Designing a nanobody against an elongation factor G domain

The surface covered by this nanobody consisted of an exposed beta strand, the helices beside it and a neighbouring strand rich in aromatic residues. It belonged to an elongation factor EFG domain-containing protein from Eubacteriales, and the sequence used may be a single domain of that protein.

Target sequence: MAFKIAGSMAFKDAMKKAGGILLEPIMKVIVVVPEDYMGDVIGNINSRRGRIEGMEARSGAQEIRAFVPLSEMFGYATDLRSRTQGRGNYSMEFDHYEQCPKSIQDKVIADAK

Starting nanobody: QLQLVESGGGLVQAGGSLRLSCTASGFTSSMGWFRQGPGKEREFVASISASGRSTYYADSVKGRFTISRDNAKNTLYLQMNSLKSEDTAVYYCAASIERFSGGFILFEYWGKGTRVTVSS

This is the structural model for those sequences.
């Protein structure tokens, strides 16, 4: 039986969660970095449940396009600057919703308590 | 317990239109439509924010379907235009009552569904 929401009503709400579908927003993320940092940036995107869509060379830099869940983008600006010694930048925009993996669904619901 | 009751399904020829309605018996936050075709898993069709100002669509229906809501009547709508045979499915109304950080939407409450059949 799944649980969510802190407080006195949590058991009633947990009983209602059977069969729920949790959607998360997926962001299209574009990262531009010097080539020397590309491996570290790709690894970090992957660790954030990201999926690399493509990469292109651009005048001494690499443009990396990926889809990353919004919840995994927390702190990304600071992390990217640190990993690239201030030379990386990124943009993101909402792209679509996806159903969460079960493990993420369980974690998000548990943390909402 | 929150209950969702869909209506408006039926048989329609390809190229035609249908409007689905869903009445909620109580408070809802985000609402949406899902559908399940023969032998397929339930799939997302469209969602709308609690205020009605933000809408999102699956690529397969974008430009053809319009989701809307009338909060005074606790009613969700799906206007389906330019219907195709692949739109044949049971359409489910779904609702969330909670907000999550990170933009998650949990659709926990479901109607029994309304059948839409698009003949070629």
């Amino acid at each position: 039986m799944a649980f969510k929401i802190a407080g006195s009503m949590a058991f009633k709400d947990a009983m209602k969660k059977a069969g729920g579908i949790l959607l998360e927003p997926i962001m299209k993320v574009i990262v531009v970095v010097p080539e020397d940092y590309m491996g570290d940036v790709i690894g970090n995107i992957n660790s954030r449940r990201g999926r690399i869509e493509g990469m292109e060379a651009r005048s001494g830099a690499q443009e990396i396009r990926a889809f990353v869940p919004l919840s995994e983008m927390f702190g990304y600006a600071t992390d990217l600057r640190s990993r690239t010694q201030g030379r990386g930048n990124y943009s993101m925009e909402f792209d679509h919703y996806e159903q969460c993996p079960k493990s993420i669904q369980d974690k998000v619901i548990a943390d909402a308590k | 317990q929150l209950q969702l009751v869909e209506s408006g399904g039926g048989l329609v020829q390809a190229g035609g239109s249908l409007r689905l309605s869903c009445t909620a018996s109580g408070f809802t936050s985000s609402m949406g439509w899902f559908r399940q075709g023969p032998g397929k898993e339930r799939e997302f069709v469209a969602s709308i924010s609690a205020s009605g100002r933000s809408t999102y669509y699956a690529d397969s229906v974008k430009g053809r379907f319009t989701i809307s809501r009338d909060n005074a009547k606790n009613t969700l709508y799906l206007q389906m235009n330019s219907l195709k045979s692949e739109d044949t499915a049971v359409y489910y109304c779904a609702a969330s009552i909670e907000r999550f950080s990170g933009g998650f939407i949990l659709f926990e409450y479901w109607g029994k569904g309304t059948r839409v059949t698009v003949s070629s």

Every structure and outcome here was computed, and no binding was measured. Numbering runs sequentially along each chain and does not follow an antibody scheme.

In the starting model, the binder's Ile105 and Phe107 made backbone hydrogen bonds with target Leu23 and Ile21, respectively, much as adjacent strands do in a sheet. Binder Phe104 and Leu106 lay against target Leu22, while binder Tyr56 rested on target Phe94 and Tyr97. This design was the first running best. A script chose the substitutions, and each mutant was built on the running best and compared with it.

The first mutant, Phe100Trp + Phe107Trp, was predicted to bind far worse. The phenylalanines had touched target Ala112 and Leu23, respectively. Tryptophan may have been too bulky at either site, but the mutant could not be placed reliably on the target, leaving no new contacts to inspect.

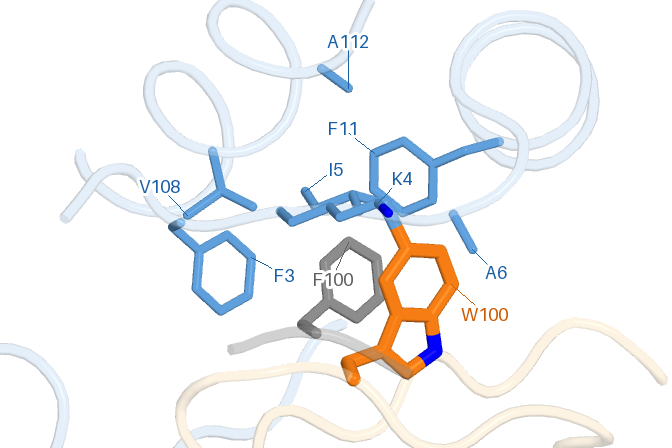
Phe100Trp is shown with the old side chain in gray, the new one in orange and target residues, including Phe11, Val108 and Ala112, in blue. Dashes in these pictures mark polar contacts in a single prediction; the text counts only contacts that most of the models share.

With Phe104Asn + Phe107Tyr, predicted binding was essentially unchanged. Phe104 had reached target Leu22, Glu24, Ser71, Cys100 and Val108, whereas the small, polar asparagine kept only Leu22. Tyr107 preserved the contacts of Phe107. The binder also shifted and gained contacts with target Ile21, His96 and Gln99, perhaps offsetting the loss. Neither substitution was kept.

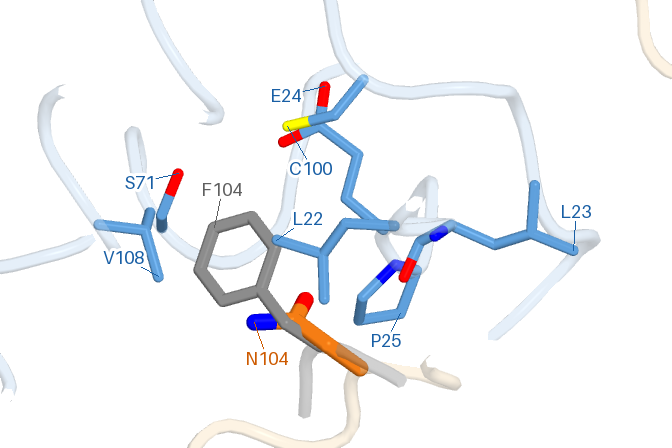
Phe104Asn is shown with target Leu22, Glu24, Ser71, Cys100 and Val108.

Tyr56Phe + Phe107Ile had a strongly negative predicted effect. It removed a hydroxyl near the target's aromatic strand and replaced the ring lying on target Leu23 with a branched side chain. No trustworthy arrangement of the complex emerged, so contacts could not explain the drop.

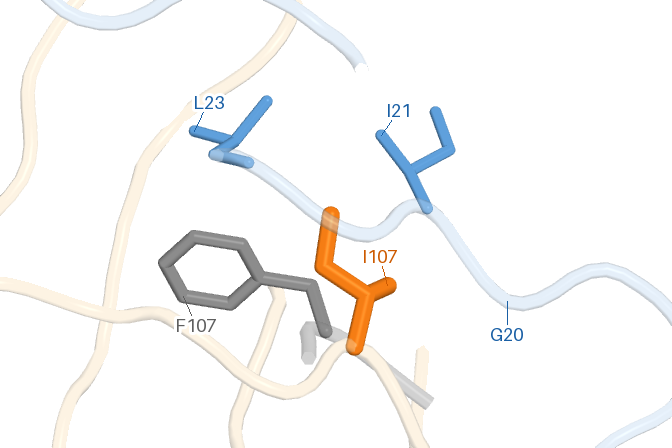
Phe107Ile, overlaid on the earlier design's pose, appears beside target Gly20, Ile21 and Leu23.

Predicted affinity was lower for Ser47Phe + Phe107Val. Ser47 had made no lasting contact, and the new Phe47 reached target Leu23, as did binder Phe34. Val107 still touched that leucine and kept the backbone bond to target Ile21. Valine may have covered the strand less well than a ring, or Phe47 may have crowded it.

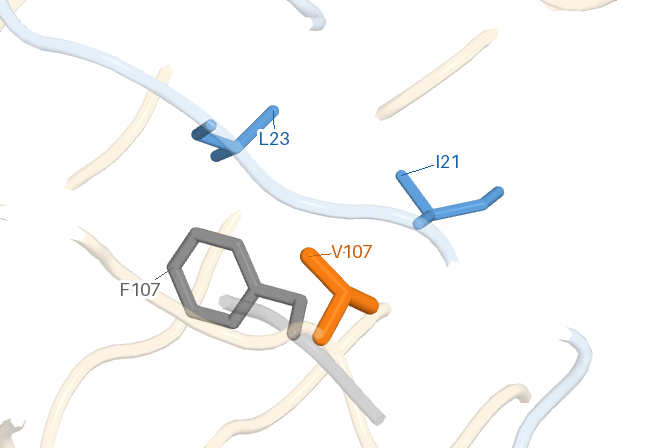
Phe107Val is shown against target Ile21 and Leu23.

Phe104Tyr + Ile105Leu improved predicted binding and became the running best. Tyr104 stayed against target Leu22, Glu24, Cys100 and Val108, giving up Ser71. Leu105 retained the backbone bond and the contact with target Tyr97, and now also nestled against target Leu23. Leucine branches farther from the backbone than isoleucine, which may have suited this spot. Elsewhere, binder Arg42, Phe44 and Tyr56 gained contacts with target Ile21, Gln99 and His96, respectively.

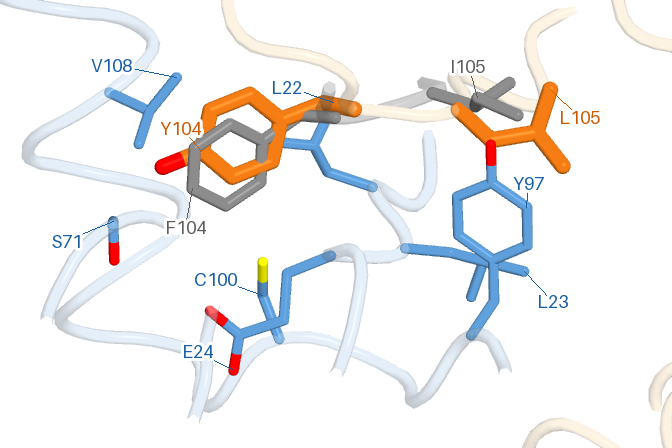
Phe104Tyr + Ile105Leu is shown with target Leu22, Leu23, Glu24 and Tyr97.

Phe100Glu + Gly103Lys was expected to hurt badly. Phe100 had been sitting among target Phe11, Leu22, Val108 and Ala112, and glutamate found no stable partner, plausibly because burying a charge in an oily patch is costly. Gly103 had grazed target Pro25 and Tyr97, while Lys103 met target Phe3. The pair was discarded.

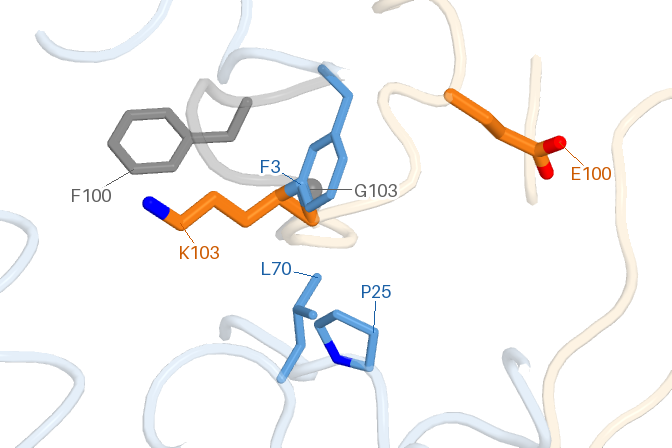
Phe100Glu + Gly103Lys, with the old binder overlaid on the new pose, appears near target Phe3, Pro25 and Leu70.

Leu106Tyr + Glu108Ile was predicted to bind better and took over as the running best. Glu108 had only brushed target Ala14 and Ala18, whereas Ile108 settled onto Met15 and Ala18 of that helix, a nonpolar face that probably preferred a hydrocarbon to a charge. Tyr106 kept target Met15 and Leu22 and traded Phe11 for Gly20, Ile21 and Ile109. Binder Tyr104 also reached target Pro25.

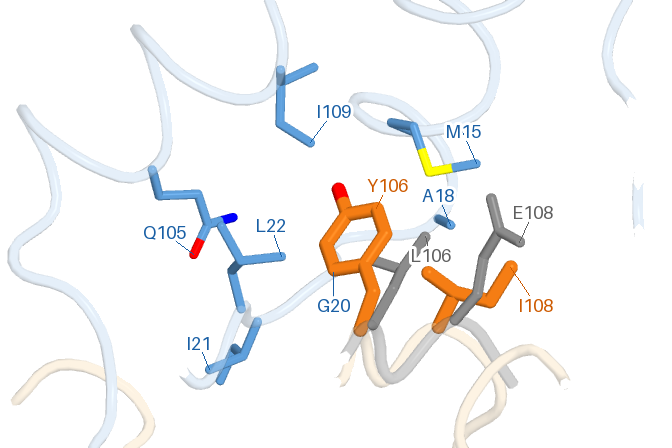
Leu106Tyr + Glu108Ile is shown with target Met15, Ala18, Leu22 and Ile109.

For Met31Ala + Phe100Leu + Tyr106Val, predicted affinity was higher, and all three substitutions were carried forward. Leu100 touched target Phe11 and Leu22, where the phenylalanine had touched Leu22, Val108 and Ile109. Val106 held target Met15 and Leu22 and regained Phe11, shedding the tyrosine's other contacts. The smaller side chains may have fitted together better around target Phe11. Binder position 31 made no consistent contact before or after, so its contribution was unclear.

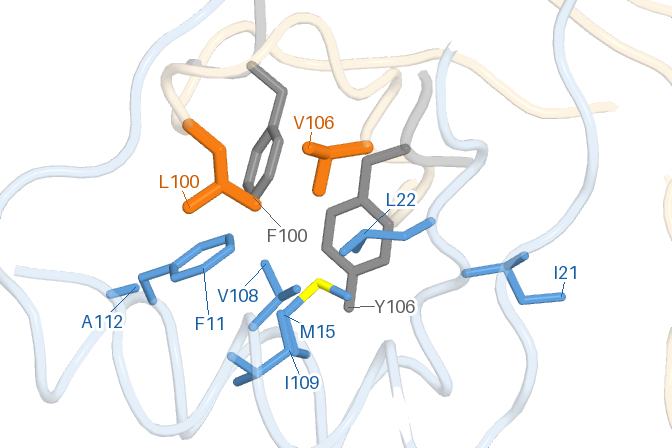
Phe100Leu + Tyr106Val is shown with target Phe11, Met15, Leu22 and Val108.

Tyr56Ile + Arg99Tyr + Ile108Tyr sharply reduced predicted binding. Arg99 had hydrogen-bonded to the backbone of target Ile5 and Lys113 while leaning on Phe11, but Tyr99 merely skimmed target Tyr97. Ile56 kept target Tyr97 and lost Phe94 and His96. Tyr108 covered more of the target helix than isoleucine had, which apparently did not make up for those losses.

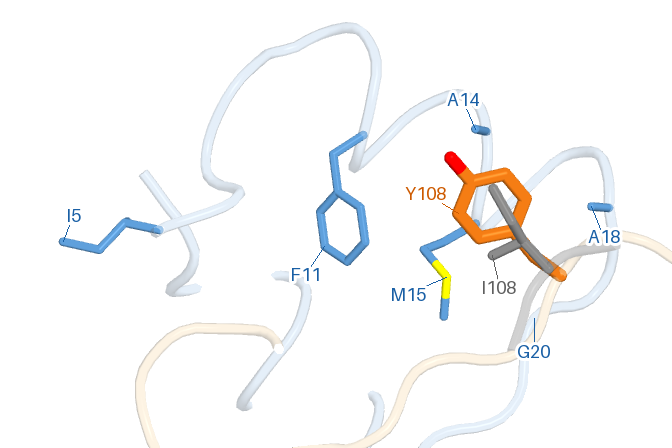
Ile108Tyr appears beside target Phe11, Ala14, Met15 and Ala18.

The predicted effect of Arg99Trp + Leu100Val + Phe107Tyr was negative. Trp99 lay against target Phe11, Val108 and Ala112 without the arginine's hydrogen bonds, and Val100 seemed too short to reach target Phe11 and Leu22. Binder Ile97 and Ile108 also lost touch with target Phe11 and Met15, respectively. Tyr107 again preserved the phenylalanine's contacts, making the other substitutions the likelier causes.

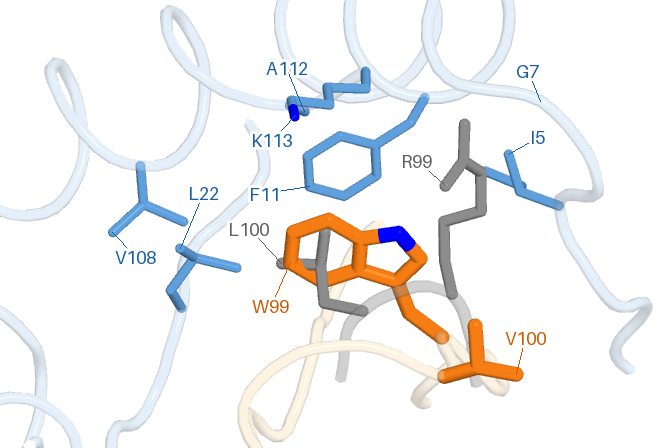
Arg99Trp + Leu100Val is shown with target Ile5, Phe11, Leu22, Ala112 and Lys113.

Glu98Arg + Leu105Val was predicted to bind worse. Glu98 had formed a salt bridge with target Lys4 in the starting design but by now hardly reached it, and Arg98 found no lasting partner. Val105 kept its backbone bond and target Tyr97 but lost the snug fit against target Leu23, consistent with leucine's reach being useful here. Binder Phe34, Arg99 and Leu100 lost nonpolar contacts too.

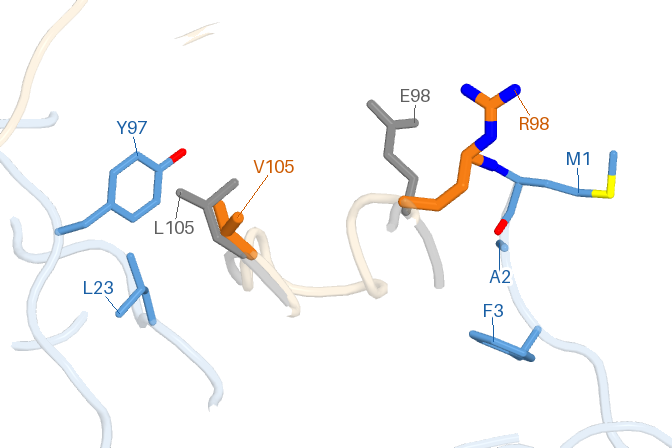
Glu98Arg + Leu105Val is shown with target Phe3, Leu23 and Tyr97.

With Arg99Thr + Val106Phe, predicted affinity was much lower. Threonine retained none of the arginine's contacts. Phe106 left target Phe11 for Gly20 and Ile21, much as Tyr106 had, and binder Leu100 and Ile108 came away from target Leu22 and Met15. Since a ring at 106 had been tolerated earlier, losing the arginine may have mattered more, though the two were not tested separately.

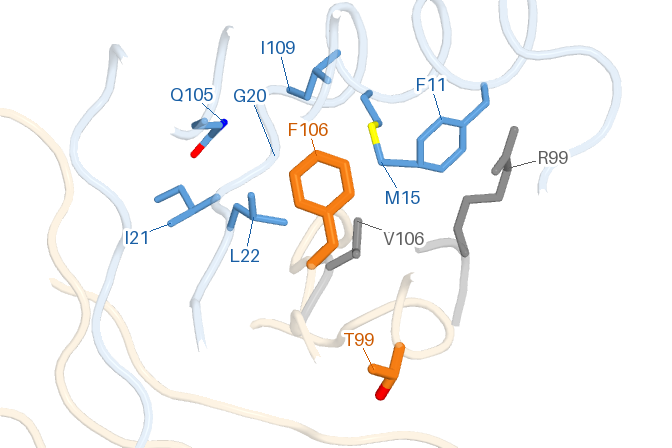
Arg99Thr + Val106Phe appears with target Phe11, Met15, Gly20, Ile21 and Leu22.

Tyr56His + Arg99Ser was expected to hurt. Histidine, also a flat ring, maintained the contacts with target Phe94, His96 and Tyr97. Ser99 did not engage the target, and binder Leu100 and Ile108 again lost target Leu22 and Met15. This suggested that the long arginine helped hold the surrounding loop in place.

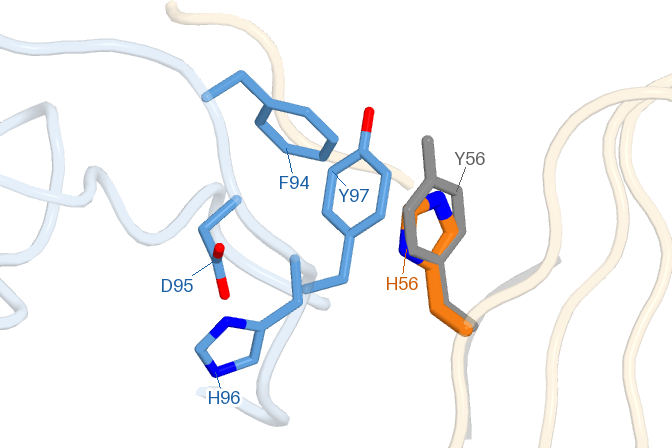
Tyr56His is shown against target Phe94, Asp95, His96 and Tyr97.

Predicted binding was greatly reduced by Leu100Ile + Gly103Leu. Ile100 kept target Phe11 but lost Leu22, and Leu103 reached target Leu70, which the glycine had not. Binder Arg99 gained a hydrogen bond to target Tyr97, but it and binder Ile97 left target Phe11, and binder Ile108 left target Met15. Glycine permits backbone shapes that other residues resist, so replacing it may have distorted the loop.

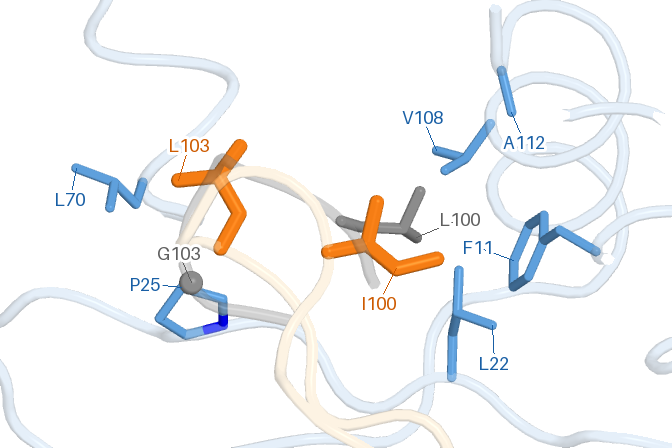
Leu100Ile + Gly103Leu is shown with target Phe11, Leu22, Pro25 and Leu70.

Ser54Arg + Tyr104Phe + Leu105Ile had a negative predicted effect. Neither residue at binder position 54 made a persistent contact, and Phe104 touched the same target residues as tyrosine. Ile105, like Val105, kept the backbone bond but no longer nestled against target Leu23, again pointing toward leucine as the better shape. Binder Arg99 and Ile108 also lost target Phe11 and Met15.

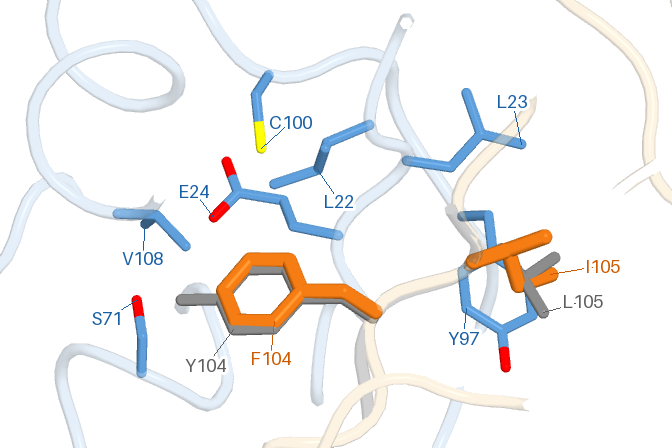
Tyr104Phe + Leu105Ile appears with target Leu22, Leu23, Glu24 and Tyr97.

Tyr104Phe + Val106Leu + Ile108Glu was predicted to bind far worse. Phe104 retained its neighbours and Leu106 added target Gly20, but Glu108 gave up target Met15 and only grazed Ala14 and Ala18. Binder Ile97 and Arg99 lost target Phe11, and binder Leu100 lost target Leu22. A charge facing the nonpolar helix was a plausible cause, although this mutant did not isolate it.

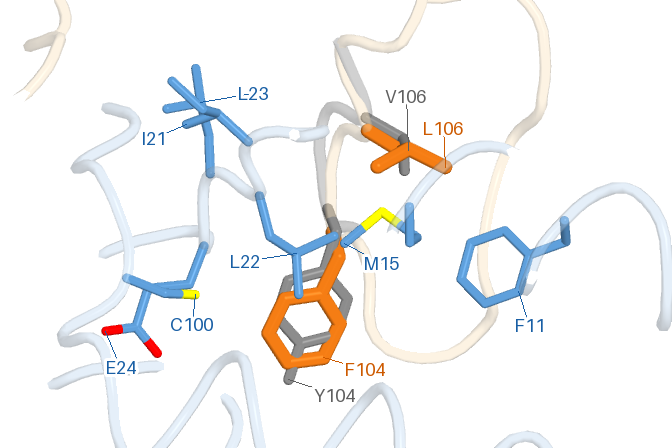
Tyr104Phe + Val106Leu is shown with target Phe11, Met15, Leu22, Glu24 and Cys100.

The best design overall was therefore the eighth mutant, which differed from the start by Met31Ala + Phe100Leu + Phe104Tyr + Ile105Leu + Leu106Val + Glu108Ile. It was predicted to bind far better than the starting nanobody, and its interface was modelled with confidence.

Final nanobody: QLQLVESGGGLVQAGGSLRLSCTASGFTSSAGWFRQGPGKEREFVASISASGRSTYYADSVKGRFTISRDNAKNTLYLQMNSLKSEDTAVYYCAASIERLSGGYLVFIYWGKGTRVTVSS

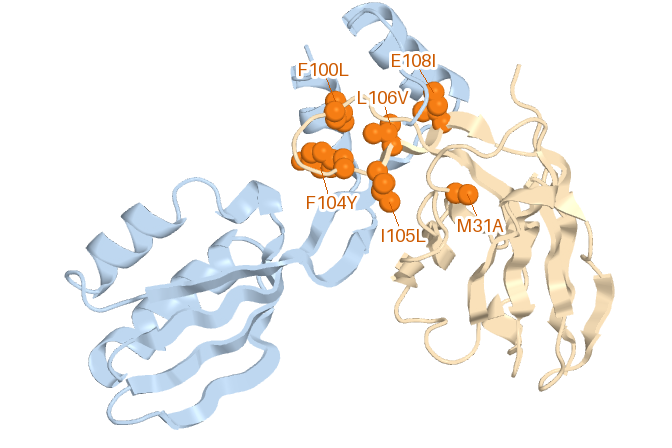
The whole final complex is shown with the target in pale blue, the binder in pale orange and side chains that differ from the start as orange spheres.

The predictions favored a binder that paired its backbone with target Ile21 and Leu23 and covered the nonpolar surface on both sides of that strand. On one side, that meant leucine at binder position 105 and phenylalanine at 107, supported by Phe34, Arg42, Phe44 and Trp110, with Tyr56 on the target's aromatic strand. On the other, it meant tyrosine at 104 and compact aliphatic side chains (Ile97, Leu100, Val106 and Ile108) around target Phe11, Met15 and Leu22. Binder Arg99 tied this loop to the target backbone with hydrogen bonds.

The predictions disfavored mutants with glutamate at binder position 100 or 108, isoleucine or valine at 105 or 107, tryptophan at 100 and 107 together, or any tested replacement of Tyr56, Arg99 or Gly103. Because substitutions always came in groups, each of these preferences was an inference. Taken together, they pointed to side chains shaped to fit the nonpolar patch, since extra bulk did not reliably raise predicted affinity.